# Mutating an antibody Fv against a NifU C-terminal domain

A cysteine set in a loop stood out in an otherwise helical site on the target, the NIF system FeS cluster assembly NifU C-terminal domain-containing protein. All structures and changes in binding were computed, not measured.

Target: MREKVEAALQQVRPALLADGGDVQLIDVKDGVVKVKLTGACGGCPMATMTLKGGIERVLKEKVPGVKEVVAV

Starting Fv: VH: QVQLVQSGAEVKKPGASVKVSCKASGYISAASLMNWMRQAPGQGLEWMGWIIRLFDMAKYADKFQGRVTFTLDTSISTAYMELSRLRSDDTAVYYCARNRSLRMYFDYWGQGTLVTVSS VL: DVVMTQSPLSLPVTLGQPASISCRSSQSLLDSNGDSDLHWYLQKPGQSPQLLIYKASNRASGVPDRFSGSGSGTDFTLKISRVEAEDVGVYYCMQGHSSPATFGQGTKLEIK

Numbering ran sequentially along each chain, without an antibody scheme. Heavy-chain and light-chain residues belong to the binder.

## Heavy-chain A30P

Heavy-chain Ala30, in CDR-H1, only grazed target Ala15. The A30P mutant was predicted to engage the target more strongly than the starting design did, and was carried forward. Proline packed against Ala15 and may also have stiffened the loop.

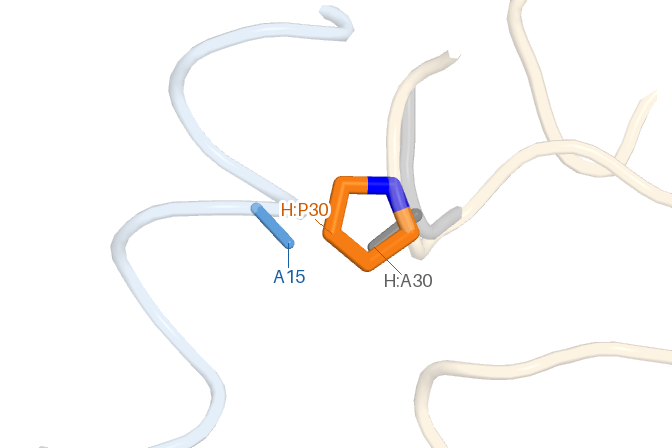
Heavy-chain A30P beside target Ala15, with the old side chain gray, the new one orange and the target blue. Dashes in these pictures mark polar contacts in a single prediction; the description keeps to bonds found in a majority of the models.

## Heavy-chain S29E

Heavy-chain Ser29, initially hydrogen-bonded to target Asp19, now just brushed target Ala15. S29E left the binder holding less tightly in the prediction and was dropped. Glutamate found no stable contact, perhaps because Asp19 repelled it.

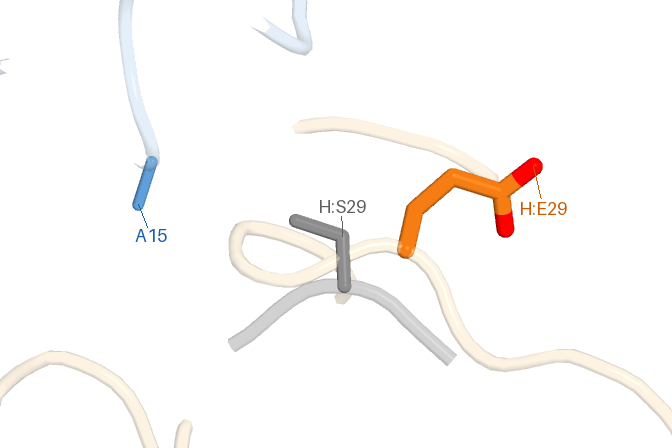
Heavy-chain S29E with target Ala15.

## Light-chain N33A+D37V

In CDR-L1, light-chain Asn33 hydrogen-bonded to the backbone of target Gly42, and light-chain Asp37 rested on target Cys44. For N33A+D37V, predicted binding deteriorated. Alanine lost the hydrogen bond and valine scarcely reached Cys44; either loss could have been responsible.

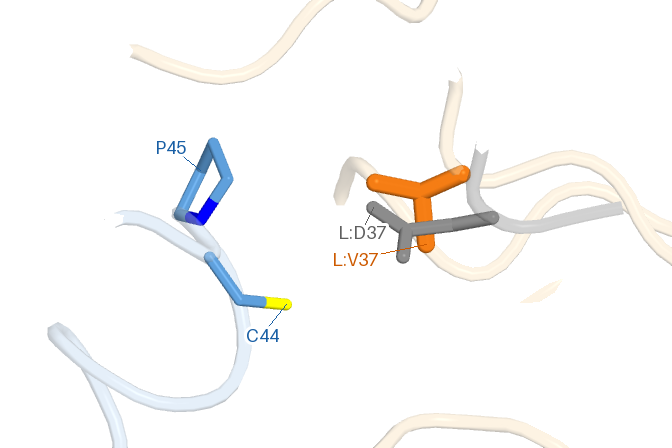
Light-chain D37V with target Cys44 and Pro45.

## Heavy-chain S101E

Heavy-chain Ser101, in CDR-H3, lay against target Asp19. The S101E mutant was expected to engage the target less strongly than the best design so far. Glutamate only skimmed target Asp19 and Ala40, suggesting that a longer, acidic side chain suited this carboxylate poorly.

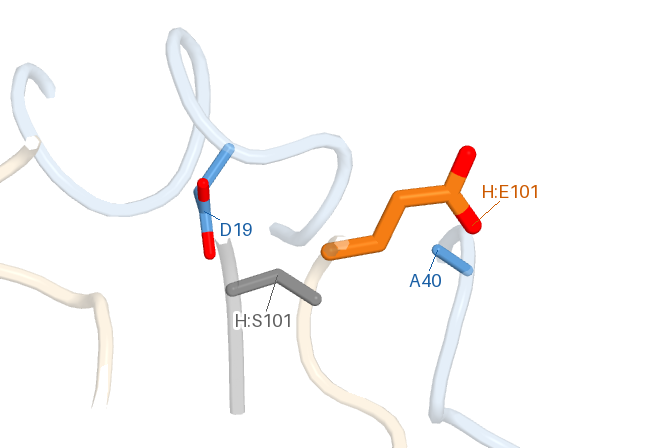
Heavy-chain S101E with target Asp19 and Ala40.

## Heavy-chain S101G + light-chain H97L

Heavy-chain Ser101 contacted target Asp19, while light-chain His97, in CDR-L3, met target Pro45 and shared a backbone hydrogen bond with target Met46. Together, S101G+H97L loosened modelled binding. Glycine hardly touched Asp19, and leucine kept Pro45 but lost the hydrogen bond, leaving two plausible causes.

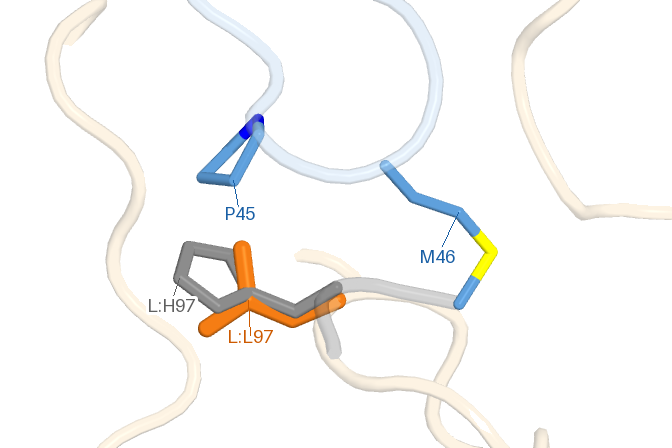
Light-chain H97L with target Pro45 and Met46.

## Light-chain D31Y+S99E+A101I

Light-chain Asp31, in CDR-L1, sat against target Gly43, and light-chain Ser99 and Ala101, in CDR-L3, grazed target Met46. For D31Y+S99E+A101I, computed binding declined. Tyrosine covered target Gly43, Cys44 and Pro45, and both other new side chains reached Met46. These gains may have been outweighed as light-chain Ser32 lost its backbone hydrogen bond to Gly43 and heavy-chain Met57 left target Gly53.

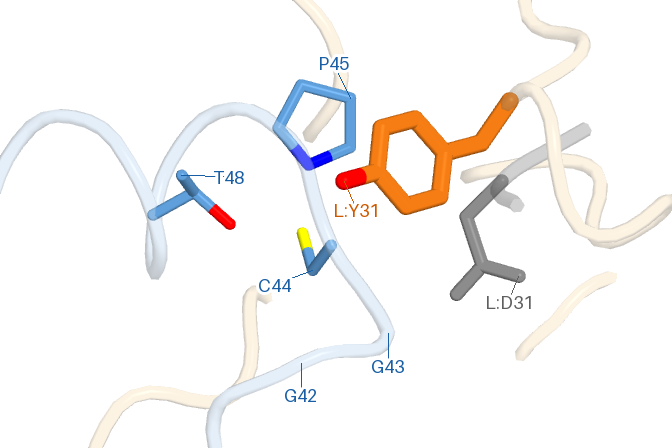
Light-chain D31Y with target Gly42 to Pro45 and Thr48.

## Heavy-chain R103A + light-chain D31Y

Heavy-chain Arg103, in CDR-H3, lightly touched target Ala40, and light-chain Asp31 still met target Gly43. The R103A+D31Y mutant was predicted to bind less strongly than the best design so far. Alanine brushed target Cys41, while tyrosine again spanned target Gly43 to Pro45. The light-chain Ser32 hydrogen bond again disappeared, possibly offsetting the added packing.

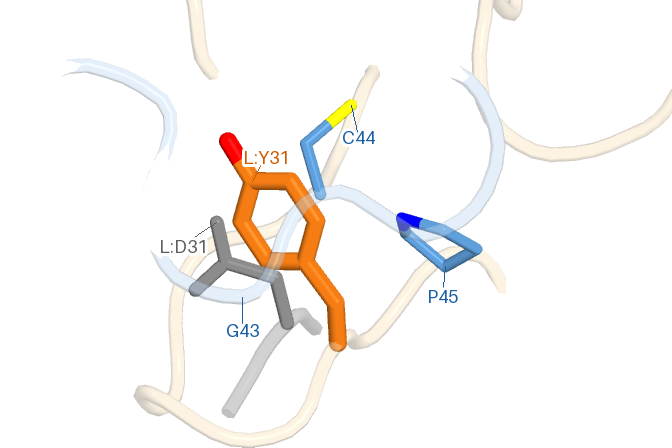
Light-chain D31Y with target Gly43, Cys44 and Pro45.

## Light-chain D31Y+D37F+S99E

Light-chain Asp31 and Asp37 lay on target Gly43 and Cys44, respectively, and light-chain Ser99 skimmed target Met46. D31Y+D37F+S99E tightened predicted binding, and all three mutations were kept.

Tyrosine covered target Gly43 to Pro45 and hydrogen-bonded to the target Gly42 backbone, phenylalanine packed against Cys44 and Pro45, and glutamate lay against Met46. Two rings may have covered this largely nonpolar patch well enough to repay the lost light-chain Ser32 hydrogen bond. Relative to D31Y+S99E+A101I, however, this mutant both added D37F and omitted A101I, so neither difference was isolated.

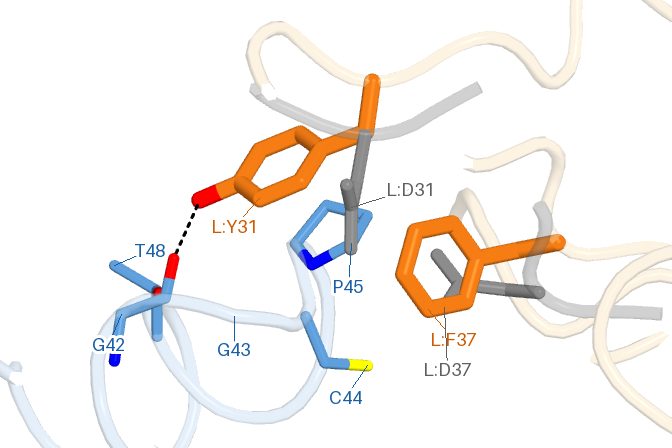
Light-chain D31Y+D37F with target Gly42 to Pro45 and Thr48.

## Heavy-chain R103A + light-chain F37D+G96D

Heavy-chain Arg103 grazed target Ala40, light-chain Phe37 covered target Cys44 and Pro45, and light-chain Gly96 brushed target Cys44 and Met46. For R103A+F37D+G96D, expected binding deteriorated. Alanine had no lasting contact, and both aspartates touched the target only marginally. Removing a ring and placing two charges near nonpolar residues was a likely cost.

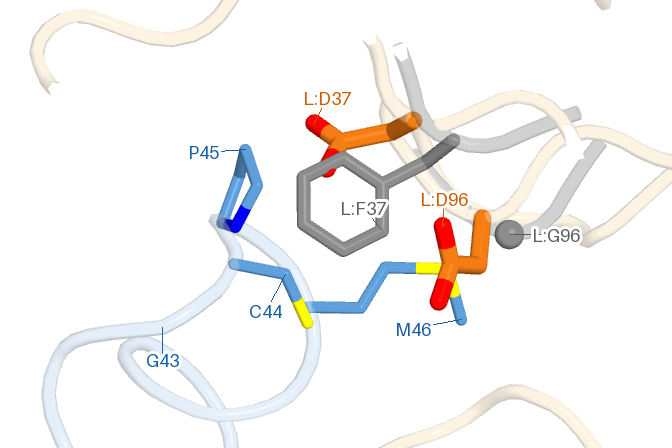
Light-chain F37D+G96D with target Gly43 to Met46.

## Heavy-chain D56S+R103M

Heavy-chain Asp56, in CDR-H2, hydrogen-bonded through its backbone to target Arg57, and heavy-chain Arg103 just reached target Ala40. The D56S+R103M mutant was modelled to bind about as strongly as the best design so far, and was not adopted. Serine lost the hydrogen bond while methionine settled on target Cys44, changes that may have cancelled.

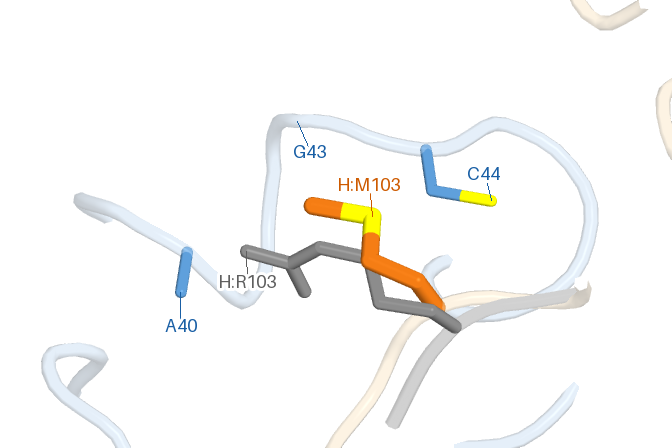
Heavy-chain R103M with target Ala40, Gly43 and Cys44.

## Heavy-chain L33P+M104W

Heavy-chain Leu33, in CDR-H1, skimmed target Thr50, and heavy-chain Met104, in CDR-H3, rested on target Met46. L33P+M104W left the binder holding more tightly in the prediction, and both were retained. Proline made no stable contact, whereas tryptophan spread over target Cys44, Met46, Ala47 and Thr50. The broad indole offered a plausible explanation, although proline could have helped by shaping its loop.

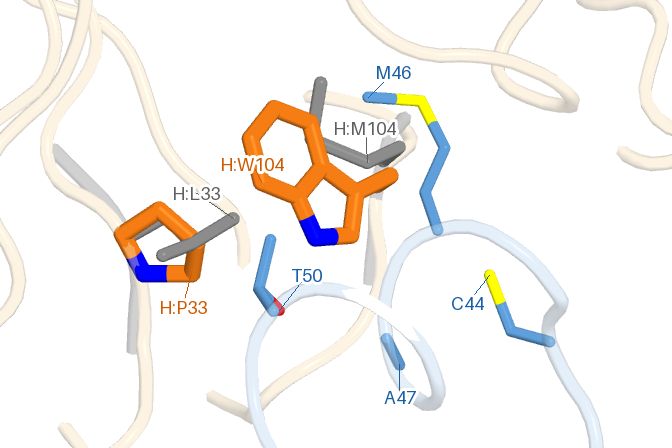
Heavy-chain L33P+M104W with target Cys44, Met46, Ala47 and Thr50.

## Heavy-chain A31R+W50S

Heavy-chain Ala31, in CDR-H1, grazed target Leu16 and Asp19, and heavy-chain Trp50, in CDR-H2, lay against target Thr50. For A31R+W50S, predicted binding fell sharply. Arginine formed a salt bridge with Asp19, but serine lost Thr50, and packing against target Ala15 and Ile55 was lost elsewhere. Removing the indole may have left a cavity, or arginine may have displaced its neighbours.

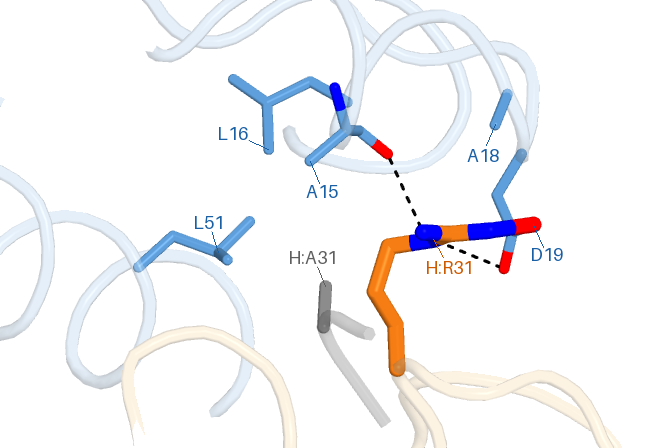
Heavy-chain A31R with target Ala15, Leu16, Ala18, Asp19 and Leu51.

## Heavy-chain Y27N + light-chain Y31F

Heavy-chain Tyr27, in CDR-H1, brushed target Ala18 and Asp19, while light-chain Tyr31 hydrogen-bonded to target Gly42 and covered the next three residues. The Y27N+Y31F mutant was predicted to bind about as strongly as the best design so far, which stayed in place. Asparagine had no steady partner, and phenylalanine kept the packing without the hydrogen bond, suggesting that the ring mattered more than its hydroxyl.

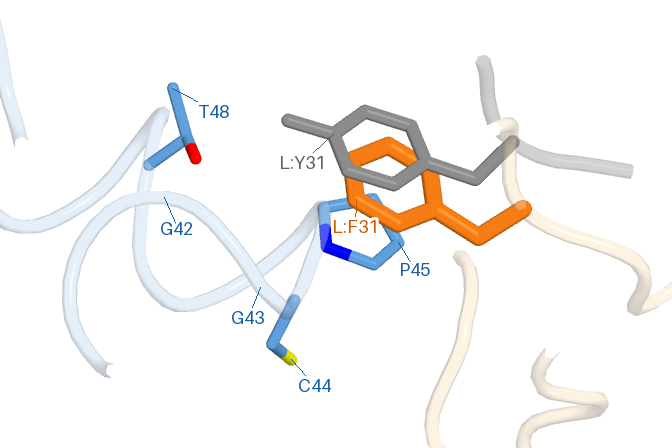
Light-chain Y31F with target Gly42 to Pro45 and Thr48.

## Light-chain G96D+H97L

In CDR-L3, light-chain Gly96 lightly touched target Cys44, Pro45 and Met46, and light-chain His97 sat on Pro45. G96D+H97L loosened computed binding. Leucine kept Pro45, but aspartate grazed only Met46, and heavy-chain Trp104 and light-chain Tyr31 both lost their packing against Cys44. The added charge may have disturbed this aromatic cluster.

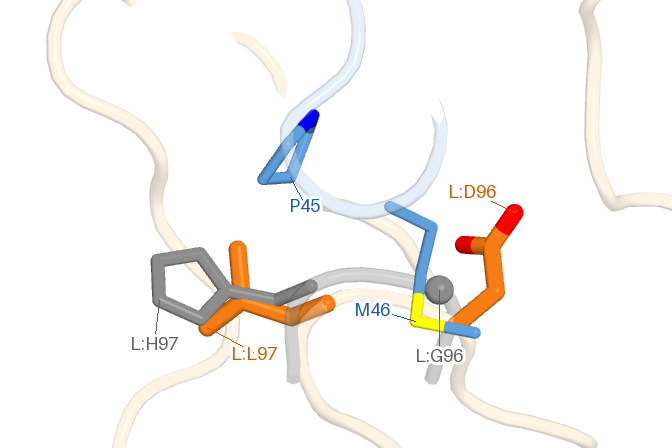
Light-chain G96D+H97L with target Pro45 and Met46.

## Heavy-chain S29A + light-chain Y31S+A101Y

Heavy-chain Ser29 hydrogen-bonded to target Asp19, light-chain Tyr31 engaged target Gly42 to Pro45, and light-chain Ala101 skimmed target Met46. For S29A+Y31S+A101Y, modelled binding deteriorated greatly. Alanine lost the Asp19 bond, and the new serine offered only a hydrogen bond to the target Gly43 backbone. The new tyrosine packed against Met46, apparently too little to compensate.

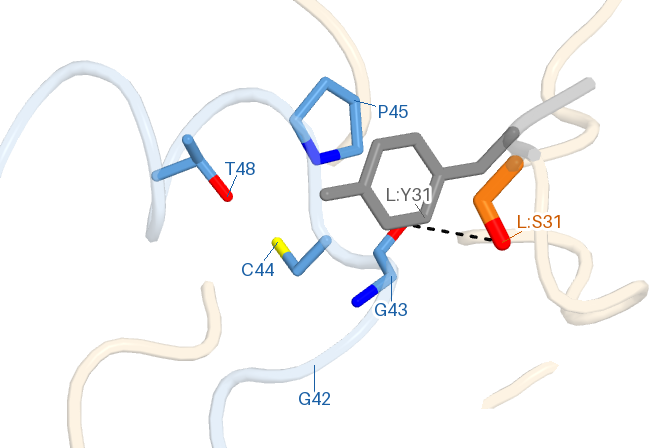
Light-chain Y31S with target Gly42 to Pro45 and Thr48.

## Light-chain G96S+H97F

Light-chain Gly96 still brushed target Cys44 to Met46, and light-chain His97 rested on target Pro45. The G96S+H97F mutant was predicted to engage the target more strongly than the best design so far, and replaced it. Local contacts were essentially unchanged and did not explain the gain. Heavy-chain Ser101 gained packing against target Asp19, and heavy-chain Leu102 and Arg103 gained hydrogen bonds to it, so the effect may have been indirect.

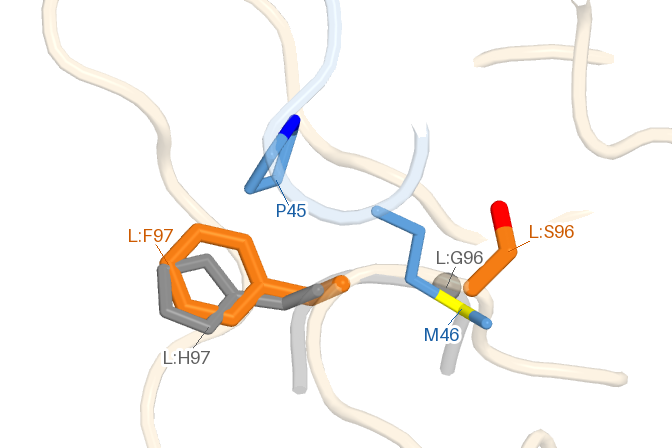
Light-chain G96S+H97F with target Pro45 and Met46.

## Heavy-chain W104F

Heavy-chain Trp104 spanned target Cys44, Met46, Ala47 and Thr50. W104F weakened predicted binding and was discarded. Phenylalanine retained only Met46, and heavy-chain Arg103 lost its hydrogen bond to target Asp19. This single mutation suggested that the position needed the reach of the larger ring.

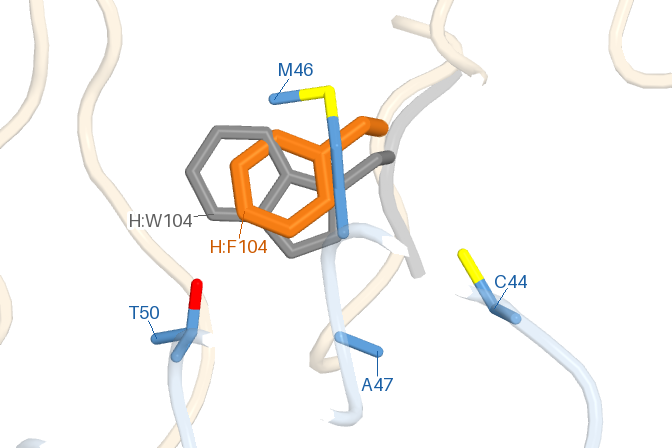
Heavy-chain W104F with target Cys44, Met46, Ala47 and Thr50.

## The resulting design and the target's preferences

The best design overall combined heavy-chain A30P+L33P+M104W with light-chain D31Y+D37F+G96S+H97F+S99E. It was predicted to bind far better than the starting Fv, with a confidently modelled interface.

Final Fv: VH: QVQLVQSGAEVKKPGASVKVSCKASGYISPASPMNWMRQAPGQGLEWMGWIIRLFDMAKYADKFQGRVTFTLDTSISTAYMELSRLRSDDTAVYYCARNRSLRWYFDYWGQGTLVTVSS VL: DVVMTQSPLSLPVTLGQPASISCRSSQSLLYSNGDSFLHWYLQKPGQSPQLLIYKASNRASGVPDRFSGSGSGTDFTLKISRVEAEDVGVYYCMQSFSEPATFGQGTKLEIK

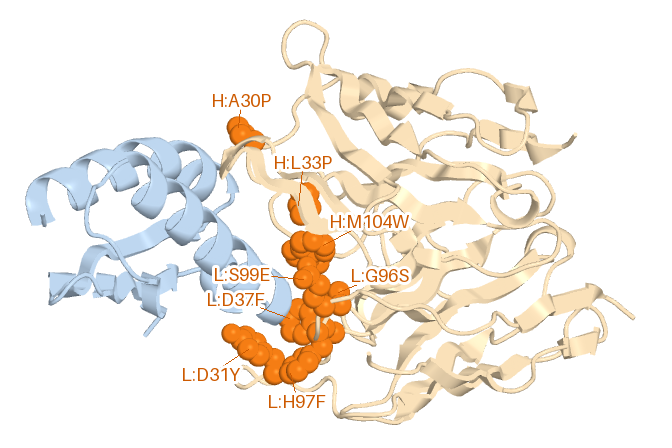
The final complex, with the target pale blue, the binder pale orange and side chains that differ from the start as orange spheres.

The predictions favored aromatic cover over target Gly43 to Thr50: tryptophan at heavy-chain 104, tyrosine or phenylalanine at light-chain 31, and phenylalanine at light-chain 37 and 97. Of these, only the tryptophan was tested alone. Heavy-chain Trp50 covered target Thr50, and light-chain Glu99 lay against target Met46.

Along the target helices, the predictions favored heavy-chain Pro30 against target Ala15. Nonpolar heavy-chain Leu54, Phe55 and Met57 supplied further helix packing but were never varied. Around target Asp19, they favored small polar serines at heavy-chain 29 and 101, alongside hydrogen bonds from CDR-H3.

The predictions disfavored glutamate near target Asp19 and a smaller ring at heavy-chain 104. On the evidence of combined mutations only, they also disfavored aspartate at light-chain 96, leucine at light-chain 97, and small side chains at heavy-chain 50 or light-chain 31 and 37. An added contact, even a salt bridge, did not ensure better predicted binding when existing packing was lost.